Designing a nanobody against a UPF0033 domain protein

Target, a UPF0033 domain-containing protein from Eubacteriales: MNRLDCFGDICPIPLLKMQNEIKHLNKGESFQMVVDHSCVIESIKENLKKSTLIYEIDEVLNGVWEITITKV

Starting binder, a 118-residue nanobody: EVQLVESGGGLVQPGGSLTLSCAASGSILDDGASAWYRQAPGKKRELVAGISSEGDADYMDSVKGRFTISRDNAKNSVYLQMNSLRAEDTAVYYCAANSDDPGRSTYWGQGTLVTVSS

The site centres on the target's I54 to I57 strand, with the loop around T52, lysines K45, K49 and K50, and K27 and V72. The binder's CDR3 hydrogen-bonds to the strand's backbone, CDR1 rests on target T52 and I54, and CDR2 meets target K49, K50, V72 and K27, with framework residues helping out.

All structures and effects on binding here are computed predictions, not laboratory measurements. Numbering runs sequentially along each chain, without an antibody scheme. Each round makes its swaps in the incumbent, the best binder so far.

1. Q: Do S53D, D58R and T106S weaken or strengthen binding to the target? A: They weaken predicted binding, so the starting design stays. In its CDR2, S53 hydrogen-bonds to the backbone of target K49 and D58 rests against target V72, while T106 in CDR3 bonds to the backbone of target Y55. The variant cannot be placed reliably, and no single swap can be blamed.

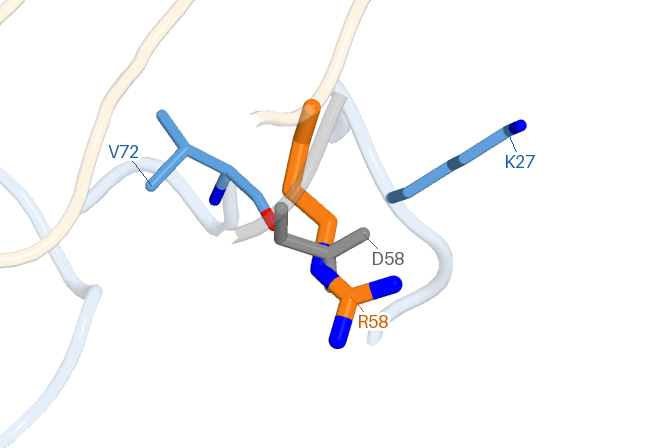
D58R near target K27 and V72, with the old side chain gray, the new one orange and target residues blue. These views use one predicted model apiece and draw its polar contacts as dashes; the text goes by what most predictions agree on, which may be fewer bonds.

2. Q: How does S105L affect the thermodynamic favourability of binding? A: It is predicted to go down, and the swap is dropped. S105 in CDR3 sits against target I57, but with leucine no dependable binding arrangement emerges. Although leucine would seem a natural partner for isoleucine, the space may admit only a small side chain.

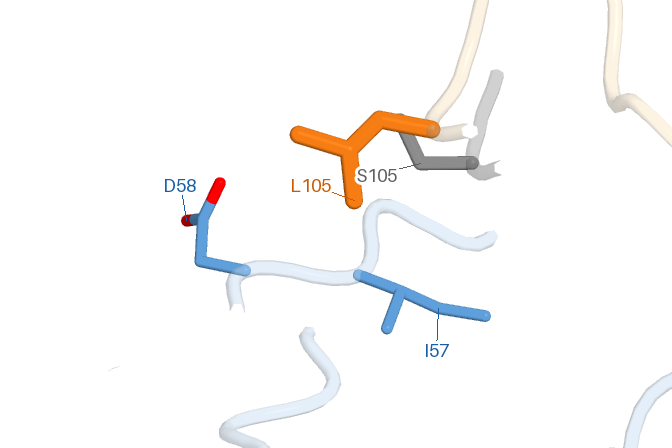
S105L beside the target's I57 and D58.

3. Q: Do N98Y, S99E and G103W favour or disfavour binding? A: They disfavour it in the prediction and are discarded. In CDR3, N98 hydrogen-bonds to the backbone of target L53 and Y55, the S99 backbone bonds to target Y55, and G103 grazes target K45. The variant's placement is uncertain. Three larger side chains may disturb a loop that fits closely along the strand.

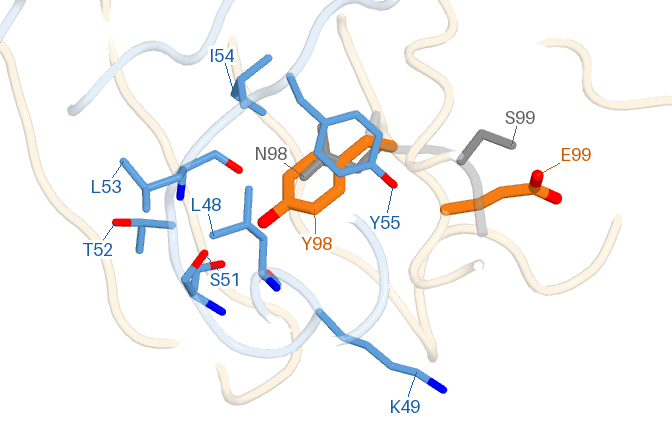
N98Y and S99E, overlaid on the incumbent's pose, with target K49, L53, I54 and Y55.

4. Q: Does the variant with S34M and D101S associate more weakly or more strongly with the target? A: More weakly, as modelled, so it is set aside. S34 in CDR1 only brushes target I54, and D101 in CDR3 makes a backbone hydrogen bond to target K45. With no trustworthy structure for the variant, the contacts leave the cause open.

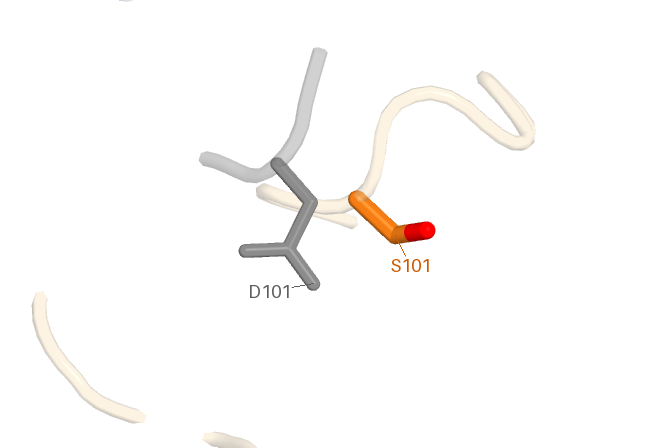
D101S, with no target residue close enough to be drawn.

5. Q: What's the verdict on S52P, S53R and N98I? A: Unfavourable, with weaker predicted binding, and the incumbent holds. S52 in CDR2 skims the target's K50 to T52 loop, while S53 and N98 both hydrogen-bond to target backbone. The variant finds no clear position. Proline may distort CDR2, and isoleucine cannot make asparagine's side-chain hydrogen bonds, but neither effect is isolated.

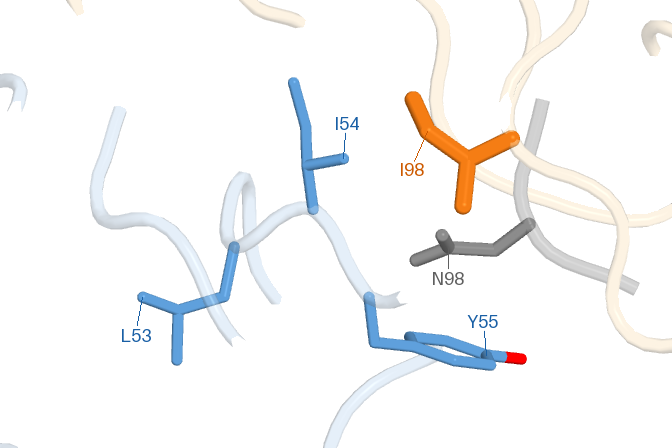
N98I next to target L53, I54 and Y55.

6. Q: Does binding rise after D30S? A: No, predicted binding stays about flat, and the swap is not adopted. D30 in CDR1 has only a glancing contact with target K49, and serine makes no lasting contact. The acid apparently contributes little, despite the opposite charge nearby.

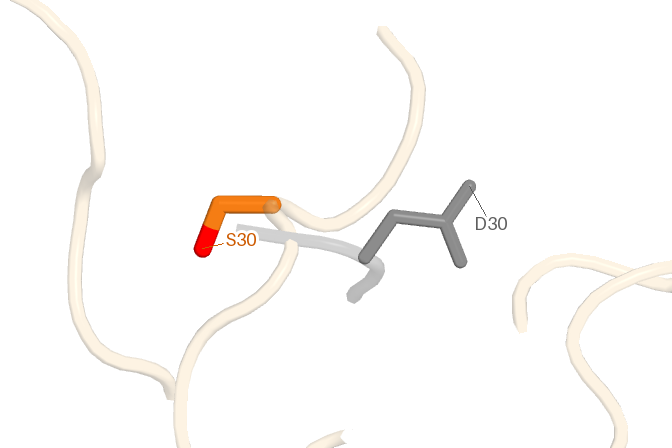
D30S, with no target residue within drawing range.

7. Q: Do N98W and R104Y weaken or strengthen binding? A: They are predicted to weaken it, and neither is kept. N98 lies against target I54 and Y55, and R104 in CDR3 has a backbone hydrogen bond to target K45. The new contacts cannot be established. Tryptophan may fit poorly where a compact amide bonds to the strand, though R104Y could also contribute.

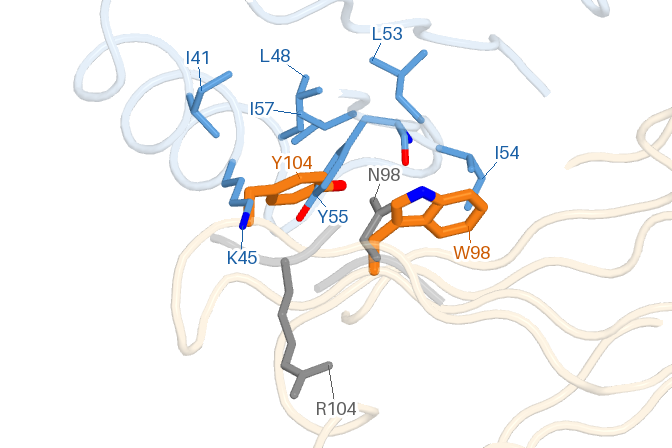
N98W and R104Y, overlaid on the incumbent's pose, with target K45, L53, I54 and Y55.

8. Q: How is the favourability of binding affected by A35L? A: The computed favourability goes down, so alanine stays. The methyl group of A35 in CDR1 nestles against target I54, whereas the leucine variant has no well-defined fit. Both side chains are nonpolar, which points to crowding as the likely problem.

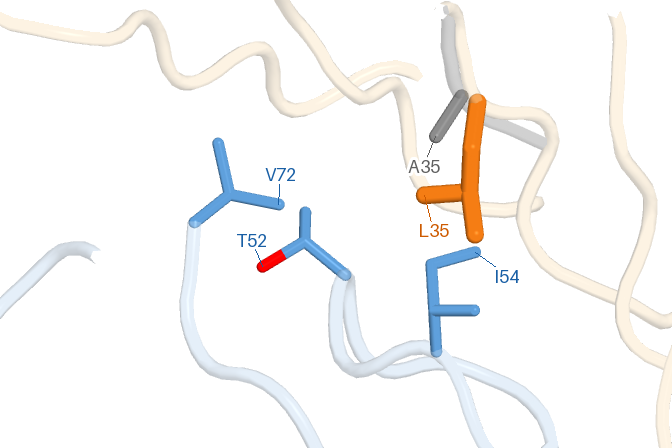
A35L, overlaid on the incumbent's pose, with target T52, I54 and V72.

9. Q: Does S53R alone favour or disfavour binding? A: It is predicted to do neither, and the incumbent stands. Serine's hydrogen bond to the backbone of target K49 gives way to arginine lying against that residue. This puts positive charge near target K49 and K50, and binder E54 loses its salt bridge to target K50. Added packing may roughly offset the poorer charge match.

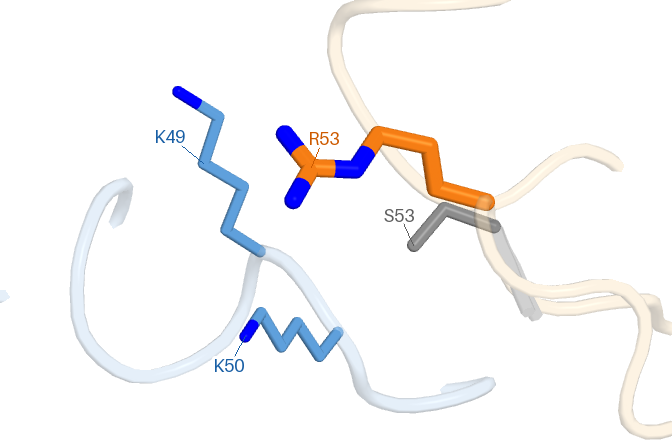
S53R beside target K49 and K50.

10. Q: Does the variant with D56S and P102W weaken or strengthen the association? A: It weakens the modelled association and is dropped. D56 in CDR2 scarcely reaches target T52, and P102 in CDR3 scarcely reaches target K45, yet the variant has no reliable placement. Such faint contacts do not explain the loss, although replacing proline could alter the loop's shape.

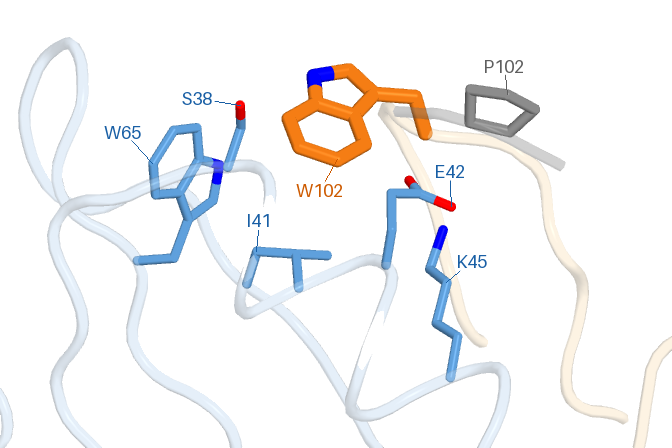
P102W with target I41, E42, K45 and W65.

11. Q: What's the verdict on S52N? A: Unfavourable, with weaker binding expected, so serine remains. S52 sits just within reach of target K50, S51 and T52, and asparagine leaves the complex poorly defined. Since both are polar, size or shape may be what matters. A light contact need not mean spare room.

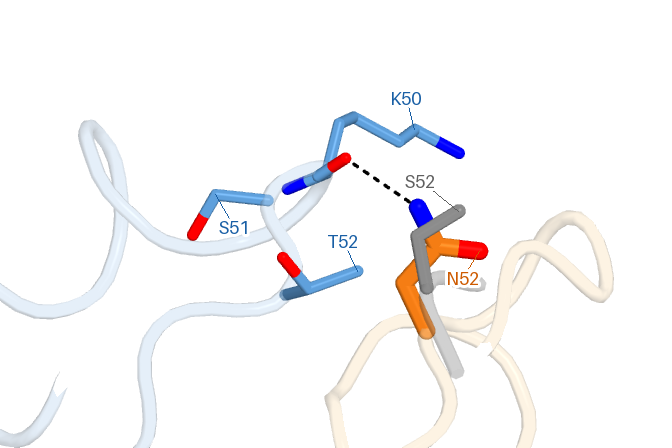
S52N facing target K50, S51 and T52.

12. Q: Does binding rise after S53E and N98Y? A: No, it is predicted to fall, and the starting design is still the incumbent. Both swaps replace side chains that hydrogen-bond to target backbone, at K49 and at L53 and Y55 respectively. Glutamate might suit the nearby lysines, but no credible arrangement shows such pairing, and its effect cannot be separated from tyrosine's.

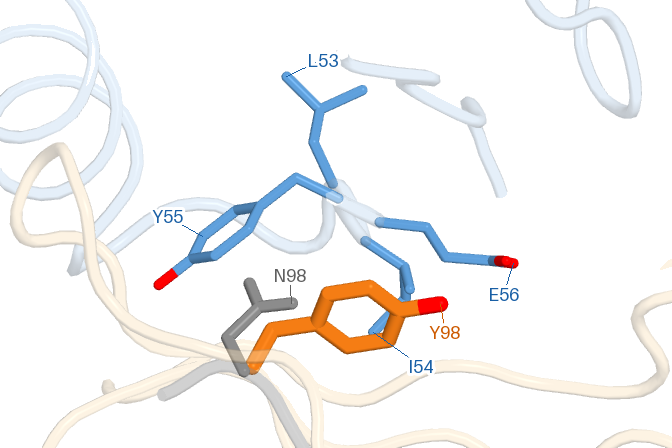
N98Y, overlaid on the incumbent's pose, with target L53 through E56.

13. Q: Do D30S and D58E weaken or strengthen binding? A: They strengthen predicted binding, and both enter the new incumbent. S30 has no stable target contact, and E58 rests on target V72 as aspartate does. Elsewhere, binder G103 gains a backbone hydrogen bond to target E42. Because D30S alone is about neutral, D58E is the likelier contributor, perhaps because its extra methylene improves packing while preserving the charge.

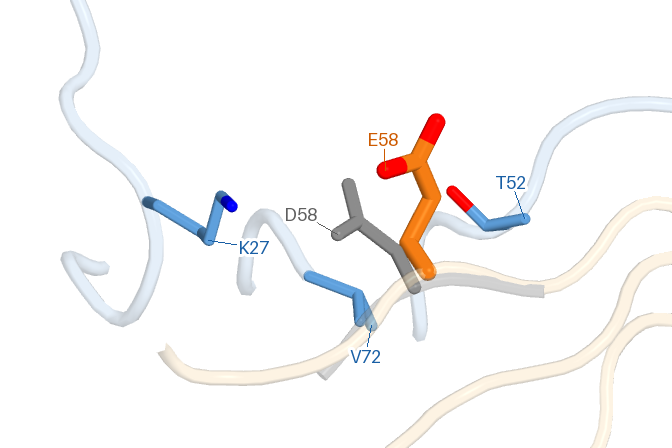
D58E with target K27, T52 and V72.

14. Q: How does T106L affect the thermodynamic favourability of binding? A: It goes up by a large margin in the prediction, and the swap is carried forward. Threonine's hydrogen bond to the backbone of target Y55 is exchanged for leucine packing against target I54 and E56. Binder S52 now presses on target T52, S105 meets target Y55, and D100 regains its starting salt bridge to target K49. Meanwhile binder R45 loses its salt bridge to target E56, and N98 loses its bond to target L53 and its contact with target I54. Covering the strand's nonpolar surface plausibly outweighs those losses.

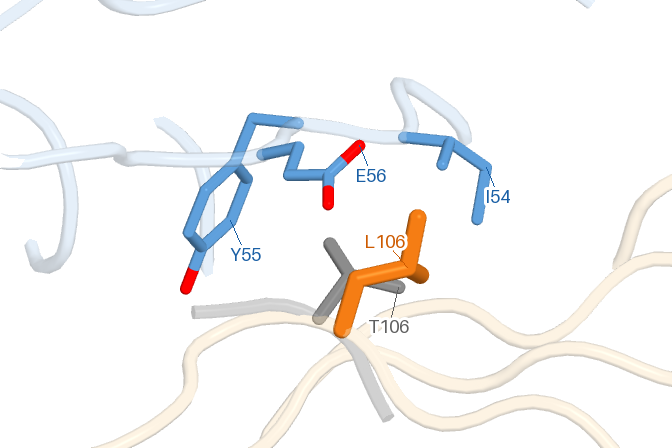
T106L against target I54, Y55 and E56.

15. Q: Do S52W, N98M and S105F favour or disfavour binding? A: They strongly disfavour predicted binding and are rejected. In the incumbent, S52 fits against target S51 and T52, while N98 and S105 hydrogen-bond to the backbone of target Y55 and I57 respectively. The variant cannot be positioned with confidence. Crowding and lost hydrogen bonds are both plausible, with each swap's share unknown.

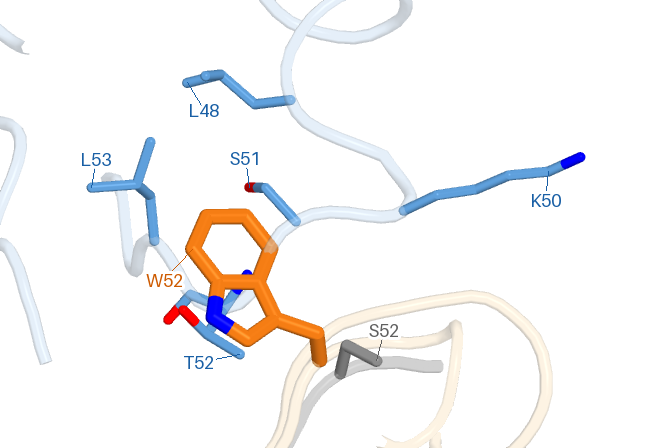
S52W, overlaid on the incumbent's pose, with target L48 and K50 through L53.

16. Q: Does the variant with L29F, S53I and D101S weaken or strengthen the association? A: It strengthens the computed association, and all three swaps join the incumbent. Position 29 in CDR1 has no persistent target contact either way, and position 101 only brushes target K45 before and after. I53 trades serine's hydrogen bond for packing against target K49 and K50. Isoleucine may use the lysines' hydrocarbon stems without arginine's repulsion, though the gain belongs to the trio.

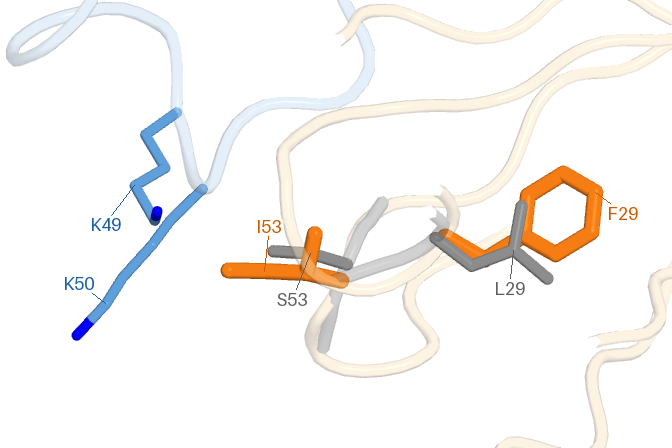
S53I and L29F, with target K49 and K50.

17. Q: What's the verdict on S52T? A: Unfavourable, with weaker predicted binding, so the incumbent is unchanged. Binder S52 rests against target T52. Threonine also reaches target K50 and S51, and binder S101 gains a backbone hydrogen bond to target K45. These added contacts do not explain the decline, though the extra methyl may strain a close fit.

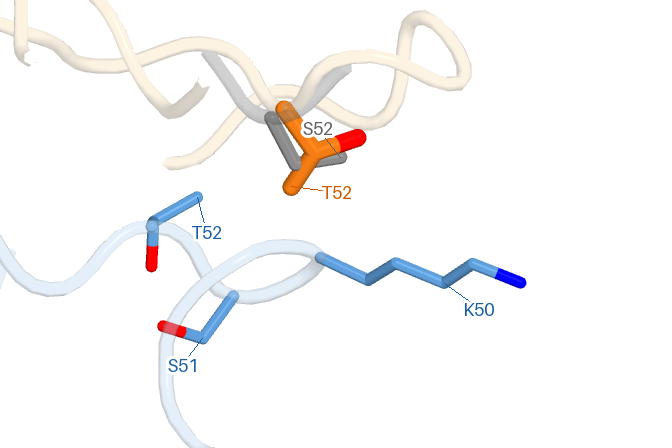
The binder's S52T beside the target's K50, S51 and T52.

18. Q: Does binding rise after A33K and S52Y? A: No, predicted binding falls sharply, and both are discarded. A33 in CDR1 and S52 in CDR2 each hold a small side chain against target T52. With lysine and tyrosine there, no convincing complex emerges. The pair probably overfills the space around that loop.

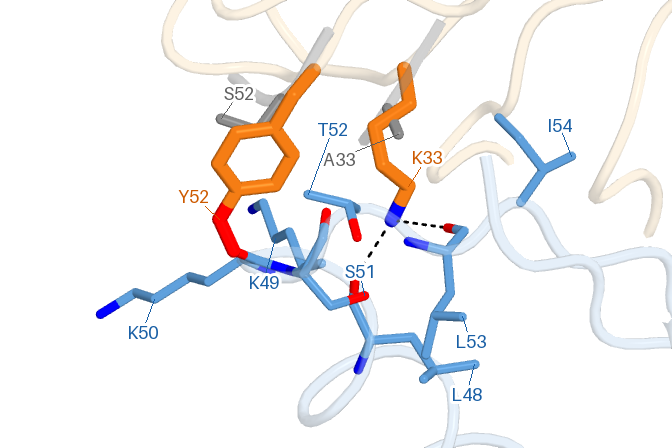
A33K and S52Y, overlaid on the incumbent's pose, with target L48 through I54.

The best design comes from round 16 and carries L29F, D30S, S53I, D58E, D101S and T106L. Its predicted binding is far better than the starting design's, and its interface is modelled with confidence.

Final sequence: EVQLVESGGGLVQPGGSLTLSCAASGSIFSDGASAWYRQAPGKKRELVAGISIEGDAEYMDSVKGRFTISRDNAKNSVYLQMNSLRAEDTAVYYCAANSDSPGRSLYWGQGTLVTVSS

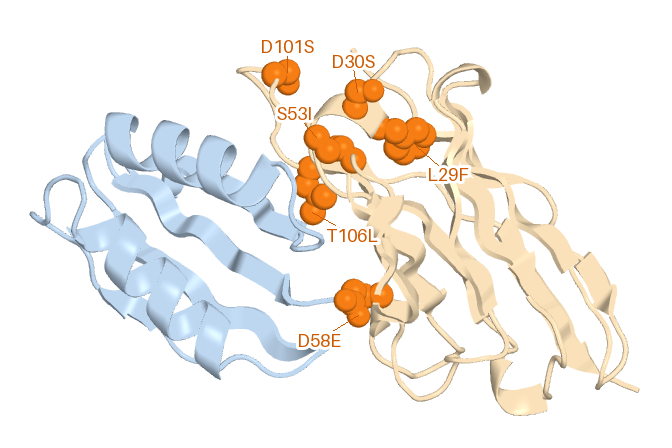
The whole final complex, with the target pale blue, the binder pale orange and side chains that differ from the start as orange spheres.

What does this target want from a binder? Along its strand, the predictions favour nonpolar packing beside compact hydrogen-bonding side chains. Binder L106 against target I54 and E56 is the clearest single gain, while N98 and S105 hold the backbone of target Y55 and I57. Every variant replacing N98 fares worse, though always alongside other swaps.

Around the strand, the predictions favour binder E58 against target T52 and V72 and, more tentatively, I53 against target K49 and K50. The favoured design also keeps the acids E54, D61 and D100, paired with target K50, K27 and K49 respectively.

The main thing to avoid is bulk where the fit already looks close. The predictions favour serine at binder position 52, where even threonine or asparagine does worse, and they prefer A35 and S105 to leucine. Alanine also looks the safer choice at binder position 33, although its only replacement comes paired with S52Y.